# Fitting a minibinder to the PUA-like domain of a bacterial rRNA methyltransferase

The site on this target, a bacterial rRNA small subunit methyltransferase F RNA-binding PUA-like domain-containing protein, posed a problem of mixed chemistry. Aliphatic side chains and a tryptophan lay among charged residues and exposed backbone, so a binder had to cover nonpolar surface without stranding polar groups. All structures and changes in binding described here were computed, not measured.

Target sequence: MSLDWLKSSERETALFALADRFGIPVSAFDGYALYKKGDHISAVRSEAVEADALLHAQEGGIPLLKTGKGGVSKPATAGILVFGVHATKAVADLSSNDLKGLAEGRSLPAGEGKGYVIVRVDGVVAGMALLRDGRMVGQIPKWVTENLKMSGRESFATEG

Starting binder, 63 residues: EEEEEEEEKEEDRELLIILIFLSPEEMRRFVKRNRITESFVRRKVKRQHGKYSSALELFRAVV

The predicted pose of the binder on its target:
């Protein structure tokens, strides 16, 4: 039994979307094999494809993209958290307070720009956000903000 | 509240999946950057009712 692995052309198309938007080099994915499950494209390490049934039972892999109609439509947060360290563009450097606002579901004023951006705080990728109509709406995992809290004192804002 | 709890569980699942599939060196860098501790991983595995316990085993072996 095998996963639905991407053909070379499908792999190139998927990784090109990430390179085009974020500047993440295709080489950042060397050592990873990509596969389709439903409308998601996910990554596993190449050696893990020889792993036991645990990977199959748990849907294994790091989600990279959710493919919509007509091609790639949305980066997945997990993939951004792993591979976004390599990004050279479409990065928003925010304060800890702004990050917490996004994590609480508040929109932030954003300048010009459209589409997804990587959210970074003090050089650490924290998730992503969608820029639309002068606003930024985040996709920030709760564990990210919990971890900032555990690592030291933090500014805490209850409103945007 | 229930919607927030479900989203948090899915996010925690994704973290544990990341830890399982990173190489040892990638894991060390990732956990250092994100300041992830063993107790943090243990709590997340517990919230998943023991699923993905391999993440904790790998963390202990690698970090």
């Amino acid at each position: 039994m095998s996963l639905d692995w991407l053909k070379s052309s499908e792999r190139e198309t998927a990784l090109f979307a990430l390179a085009d938007r974020f500047g993440i080099p295709v080489s950042a994915f060397d050592g990873y094999a990509l596969y389709k499950k439903g409308d998601h494209i996910s990554a596993v390490r190449s050696e893990a494809v020889e792993a036991d049934a645990l990977l199959h039972a748990q849907e294994g892999g790091i989600p990279l993209l959710k493919t919509g109609k007509g091609g790639v439509s949305k980066p997945a947060t997990a993939g951004i958290l792993v591979f976004g360290v390599h990004a050279t563009k479409a990065v928003a450097d925010l304060s800890s307070n702004d990050l917490k606002g996004l994590a609480e579901g508040r929109s932030l004023p954003a300048g010009e720009g459209k589409g997804y951006v990587i959210v970074r705080v003090d050089g650490v990728v924290a998730g992503m956000a969608l820029l639309r109509d002068g606003r930024m709406v985040g996709q920030i995992p709760k564990w990210v903000t919990e971890n900032l809290k555990m690592s030291g004192r933090e500014s805490f804002a209850t409103e945007g | 509240e229930e919607e927030e709890e479900e989203e948090e569980k899915e996010e925690d699942r994704e973290l544990l999946i990341i830890l399982i599939f990173l190489s040892p060196e990638e894991m060390r860098r990732f956990v250092k950057r994100n300041r992830i501790t063993e107790s943090f991983v243990r709590r997340k595995v517990k919230r998943q009712h023991g699923k993905y316990s391999s993440a904790l085993e790998l963390f202990r072996a690698v970090v």

The binder's first helix ran past target K142, W143, A78 and I62. Its second met target Y32, L81 and V82, and its third lay against target W143 through M150. Each step was compared with the reference, the best design up to that point.

## Step 1: F30H and R43Y

Introducing F30H and R43Y sharply lowered the predicted affinity, and both were discarded. Binder F30 had packed on target L81 and V82, and binder R43 on target M150. The variant could not be placed reliably. Polar histidine may have suited the aliphatic patch poorly, but neither mutation was tested alone.

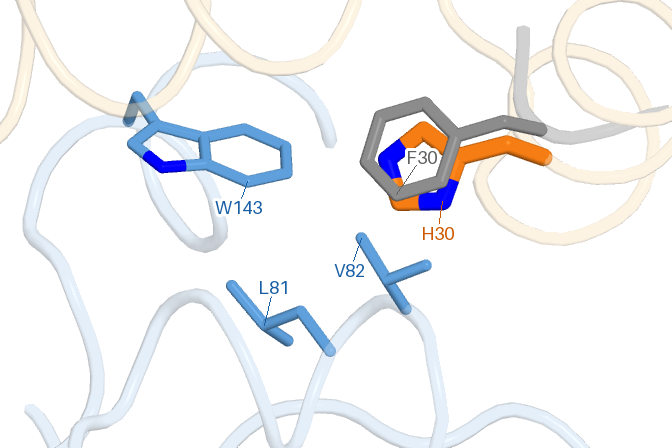
F30H beside target L81, V82 and W143, with the old side chain gray, the new one orange and target residues blue. Only one of the repeated predictions is pictured each time, with dashes for its possible hydrogen bonds; the text counts only contacts that most of the models share.

## Step 2: I18Q

The modeled complex suggested that I18Q greatly loosened binding, and it was rejected. Isoleucine had rested on target I62, A78 and V82. Glutamine still reached I62 and V82 but lost A78, and binder R35 and F40 also shed contacts. An amide probably paid a desolvation cost among these nonpolar groups.

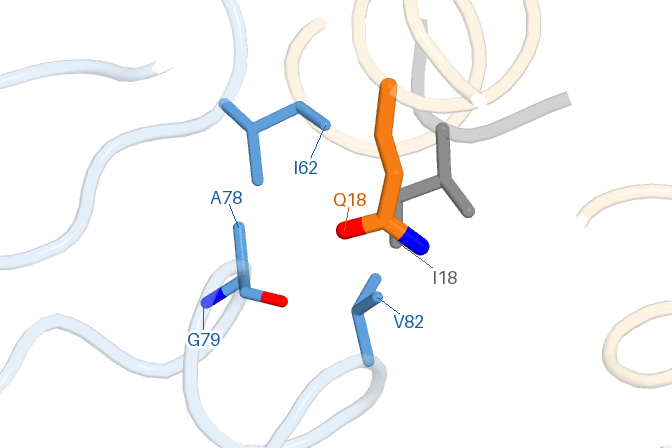
I18Q with target I62, A78, G79 and V82.

## Step 3: F40M

For the F40M variant, expected binding was on par with the reference, which stayed in place. Phenylalanine had covered target W143, E146, N147 and M150. Methionine kept only W143, which binder K44 now also touched. The ring's broad coverage was apparently dispensable.

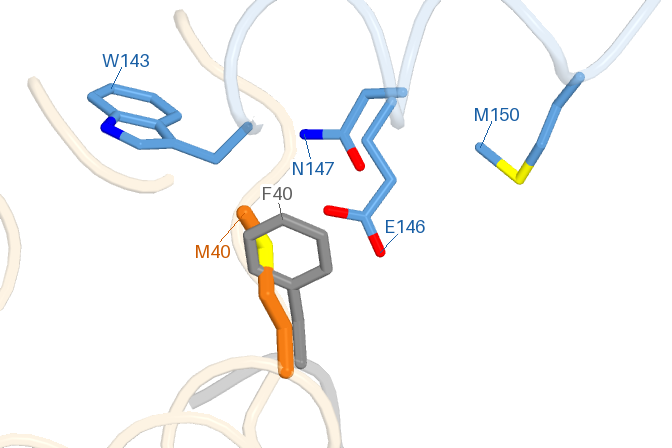
F40M with target W143, E146, N147 and M150.

## Step 4: E26I and I36H

E26I with I36H was highly detrimental to predicted binding, and the pair was dropped. Binder E26 had packed against and hydrogen-bonded to target Y32, while binder I36 grazed target W143 and N147. Isoleucine could not supply that hydrogen bond, but with two mutations and no dependable model of the complex, the cause remained open.

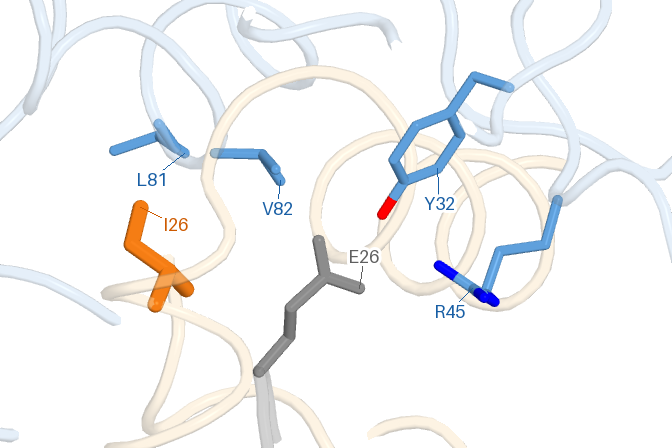
E26I, laid onto the earlier design's pose, with target Y32, R45, L81 and V82.

## Step 5: R47T

R47T left the modeled interface about as strong as before and was not retained. Neither arginine nor threonine made lasting contact with the target from this third-helix position, which plausibly explained the indifference.

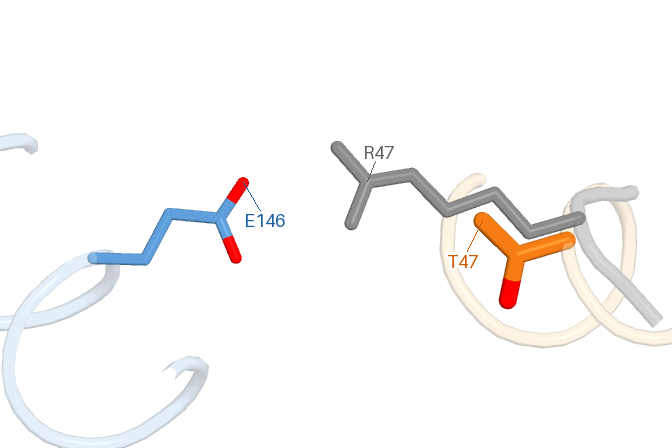
R47T with target E146.

## Step 6: D12N and E14F

The D12N and E14F variant was predicted to be a far worse binder than the reference and was set aside. Binder residue 12 only brushed target W143 in either form. At position 14, glutamate had packed on target A78, whereas phenylalanine met target P63. The ring may have fitted poorly, though this small shift hardly explained so large a loss.

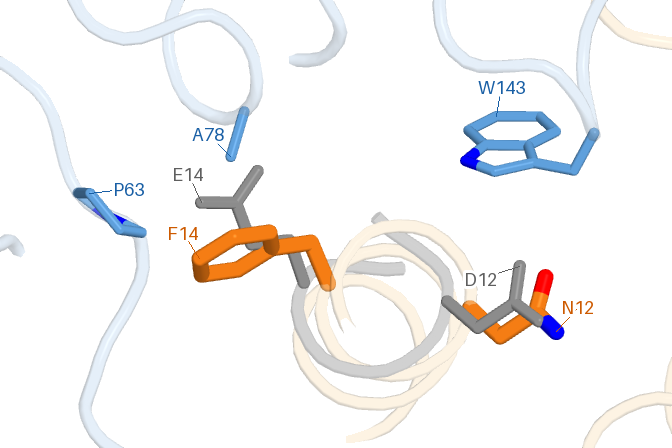
E14F and D12N with target P63, A78 and W143.

## Step 7: F21T

Introducing F21T raised the predicted affinity, and the variant became the reference. Phenylalanine had contacted target V44, G61 and I62, while threonine touched only I62. Contact area therefore did not explain the gain. A smaller side chain may have let the first helix settle more comfortably beside the target's glycine loop.

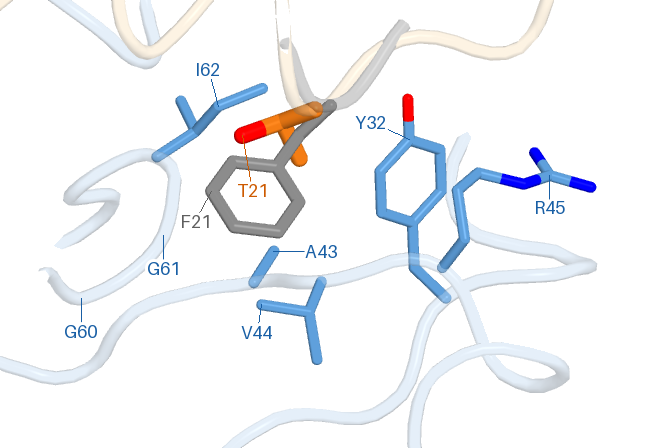
F21T with target V44, G60, G61 and I62.

## Step 8: D12L

In the modeled complex, D12L loosened binding, and it was rejected. Aspartate had skimmed target W143, but leucine found no stable partner. Binder E14 and T21 gained hydrogen bonds, while binder E8 lost its packing on target K142 and binder I17 left target G61. The helix seemed to have shifted without burying the added nonpolar group.

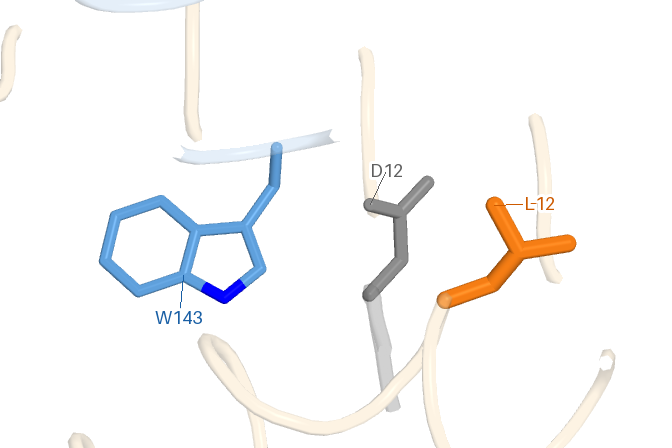
D12L with target W143.

## Step 9: E11I and E14G

With E11I and E14G, expected binding was weaker, and neither was kept. Binder E11 had packed on target P141 and hydrogen-bonded to the backbone of target K142. Isoleucine touched both residues but could not form the bond. Glycine at 14 gave up light contact with target P63 and A78, barely reached W143, and may have destabilized the helix. Either mutation could have been responsible.

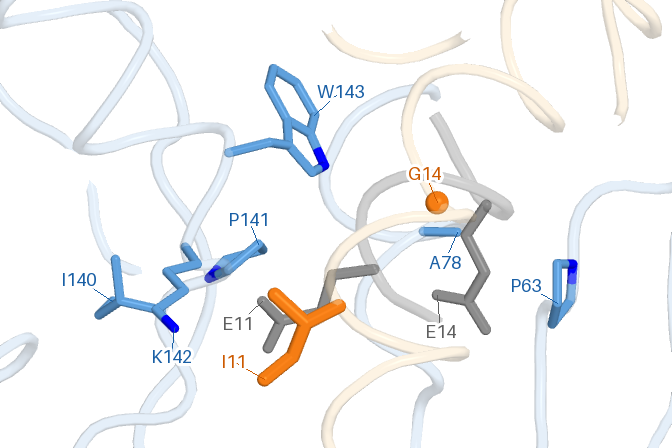
E11I and E14G with target P63, A78, P141, K142 and W143.

## Step 10: L15F and I36M

L15F with I36M was neutral for predicted binding, so the reference stood. Binder residue 15 packed on target W143 as either leucine or phenylalanine, and methionine at 36 turned a glancing contact with that indole into a fuller one. Even with a new salt bridge from binder R47 to target E146, the additions brought no clear benefit.

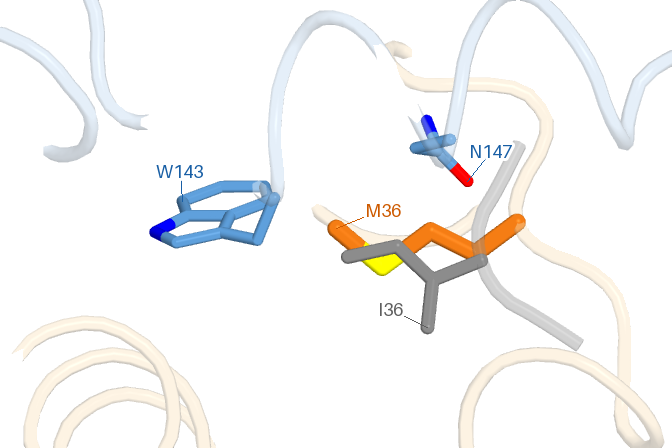
I36M with target W143 and N147.

## Step 11: I18F

I18F severely weakened the modeled interface and was discarded. Isoleucine had nestled against target A78 and V82, whereas the phenylalanine variant had no credible bound position. Together with I18Q, this suggested that the spot required both nonpolar character and a compact shape.

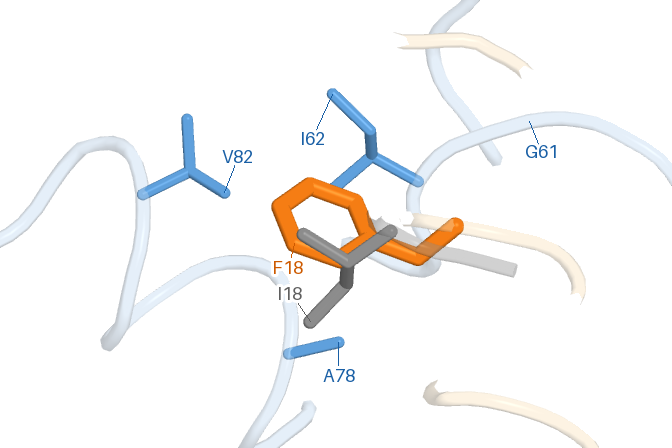
I18F with target G61, I62, A78 and V82.

## Step 12: N34Y

The N34Y variant was predicted to be a better binder and became the reference. Asparagine, on the second helix, had offered only a backbone hydrogen bond to target N147. Tyrosine preserved it, packed on target V124, W143 and V144, and hydrogen-bonded to the backbone of target V125. A ring able to cover nonpolar surface while satisfying a polar group apparently outweighed losses elsewhere, including the salt bridge from binder K44 to target E146.

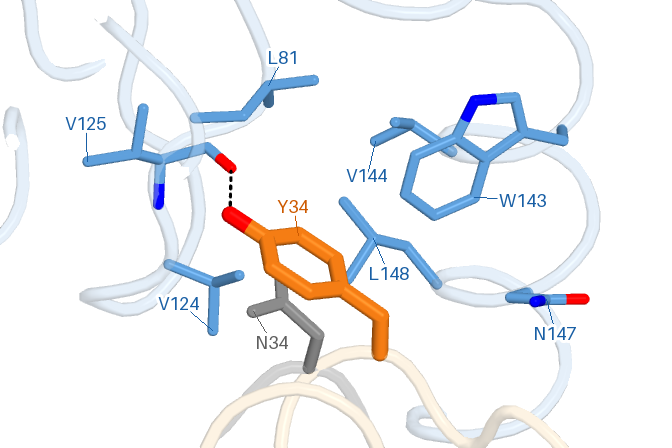
N34Y with target V124, V125, W143, V144 and N147.

## Step 13: E2T and F40N

Introducing E2T and F40N raised the predicted affinity, and both were carried forward. Binder residue 2 had no persistent target contact in either form. At 40, packing on target W143 and N147 gave way to a hydrogen bond with N147. Binder F30 regained target V82, and binder R35 recovered its backbone bond to N147. Pairing two amides was a plausible benefit, although F40N was never isolated.

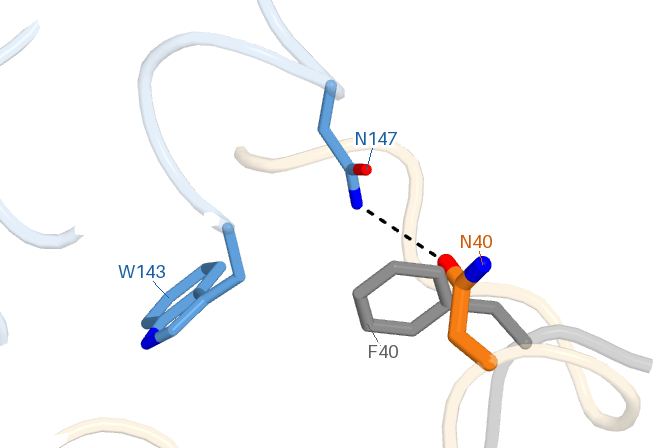
F40N with target W143 and N147.

## Step 14: S23P and S54A

The modeled complex suggested that S23P with S54A did not appreciably change binding, and the pair was left behind. Proline packed on target R45, which serine had only grazed, but binder E26 lost its salt bridge to R45 and its packing on target Y32. Alanine at 54 gave up a hydrogen bond to target E59, where binder Y52 now packed. Gains and losses may have canceled.

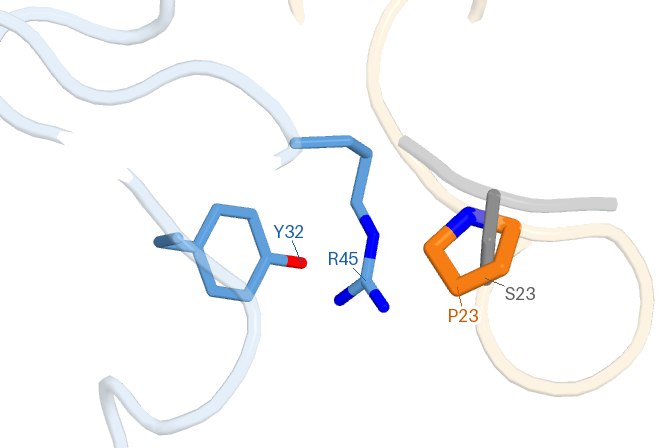
S23P with target Y32 and R45.

## Step 15: R33L

For R33L, expected binding matched the reference, which was retained. Both side chains packed on target V124, suggesting that arginine served here through its hydrocarbon stem more than its charge. Binder Y34 lost target V144 and binder S23 gained target R45, with no evident net effect.

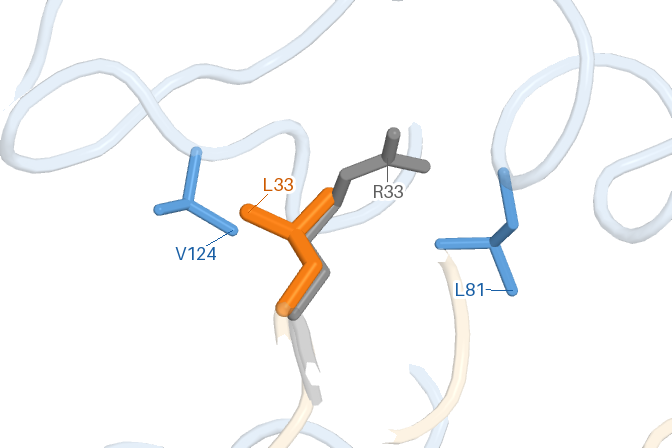
R33L with target L81 and V124.

## Step 16: E4R

E4R was neutral for predicted binding and was not adopted. It replaced packing and a salt bridge with target K142 by a close approach of like charges. Such a reversal might have been costly, but water and flexibility near the binder's terminus probably softened it.

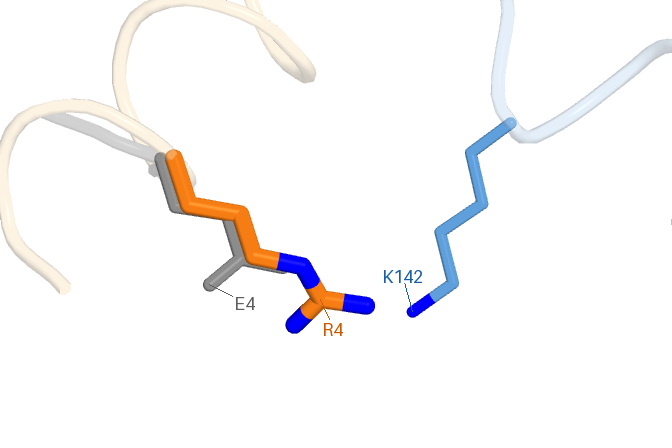
E4R with target K142.

## Step 17: T21F

T21F weakened the modeled interface, so threonine stayed. The restored ring added target V44, G60 and G61 to the existing I62 contact, while binder I17 lost G61. As in step 7, the smaller residue was favored, perhaps because the ring crowded the loop.

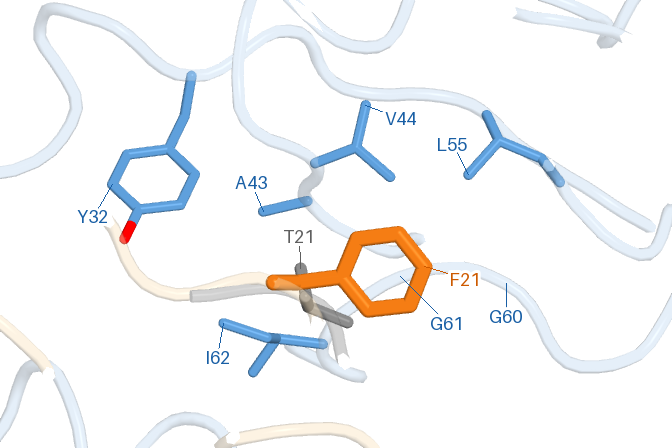
T21F with target V44, G60, G61 and I62.

## The final design

The best design was the one from step 13, carrying E2T, F21T, N34Y and F40N. It was predicted to bind far better than the starting sequence, with a confidently modeled interface.

Final sequence: ETEEEEEEKEEDRELLIILITLSPEEMRRFVKRYRITESNVRRKVKRQHGKYSSALELFRAVV

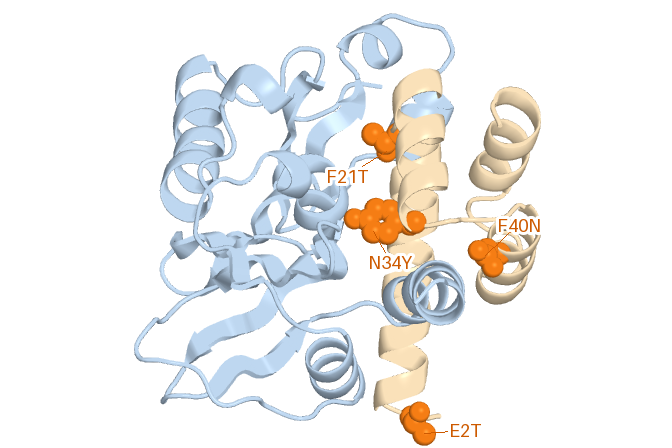
The whole final complex, with the target pale blue, the binder pale orange and side chains that differ from the start as orange spheres.

## What the target favored

The predictions favored a compact aliphatic residue at binder position 18, against target A78 and V82, and a small one such as threonine at 21, beside target I62. At 34 they favored tyrosine, which in the final complex packed among target L81, V124, V125, W143 and V144 and hydrogen-bonded to the backbones of L81 and V125. Binder F30, L15 and I36 completed the nonpolar cover around target W143.

Polar contacts bordered this core: binder E11 with the target K142 backbone, E26 with target Y32 and R45, and N40 with target N147. The case for these residues, as for F30, rested on paired mutations and was less certain. Single substitutions at binder positions 4, 33 and 47 made little predicted difference.

The predictions argued against an amide or a bulky ring at binder position 18, phenylalanine at 21 and leucine at 12. They favored side chains matched to the local space and polarity over those that merely touched more of the target.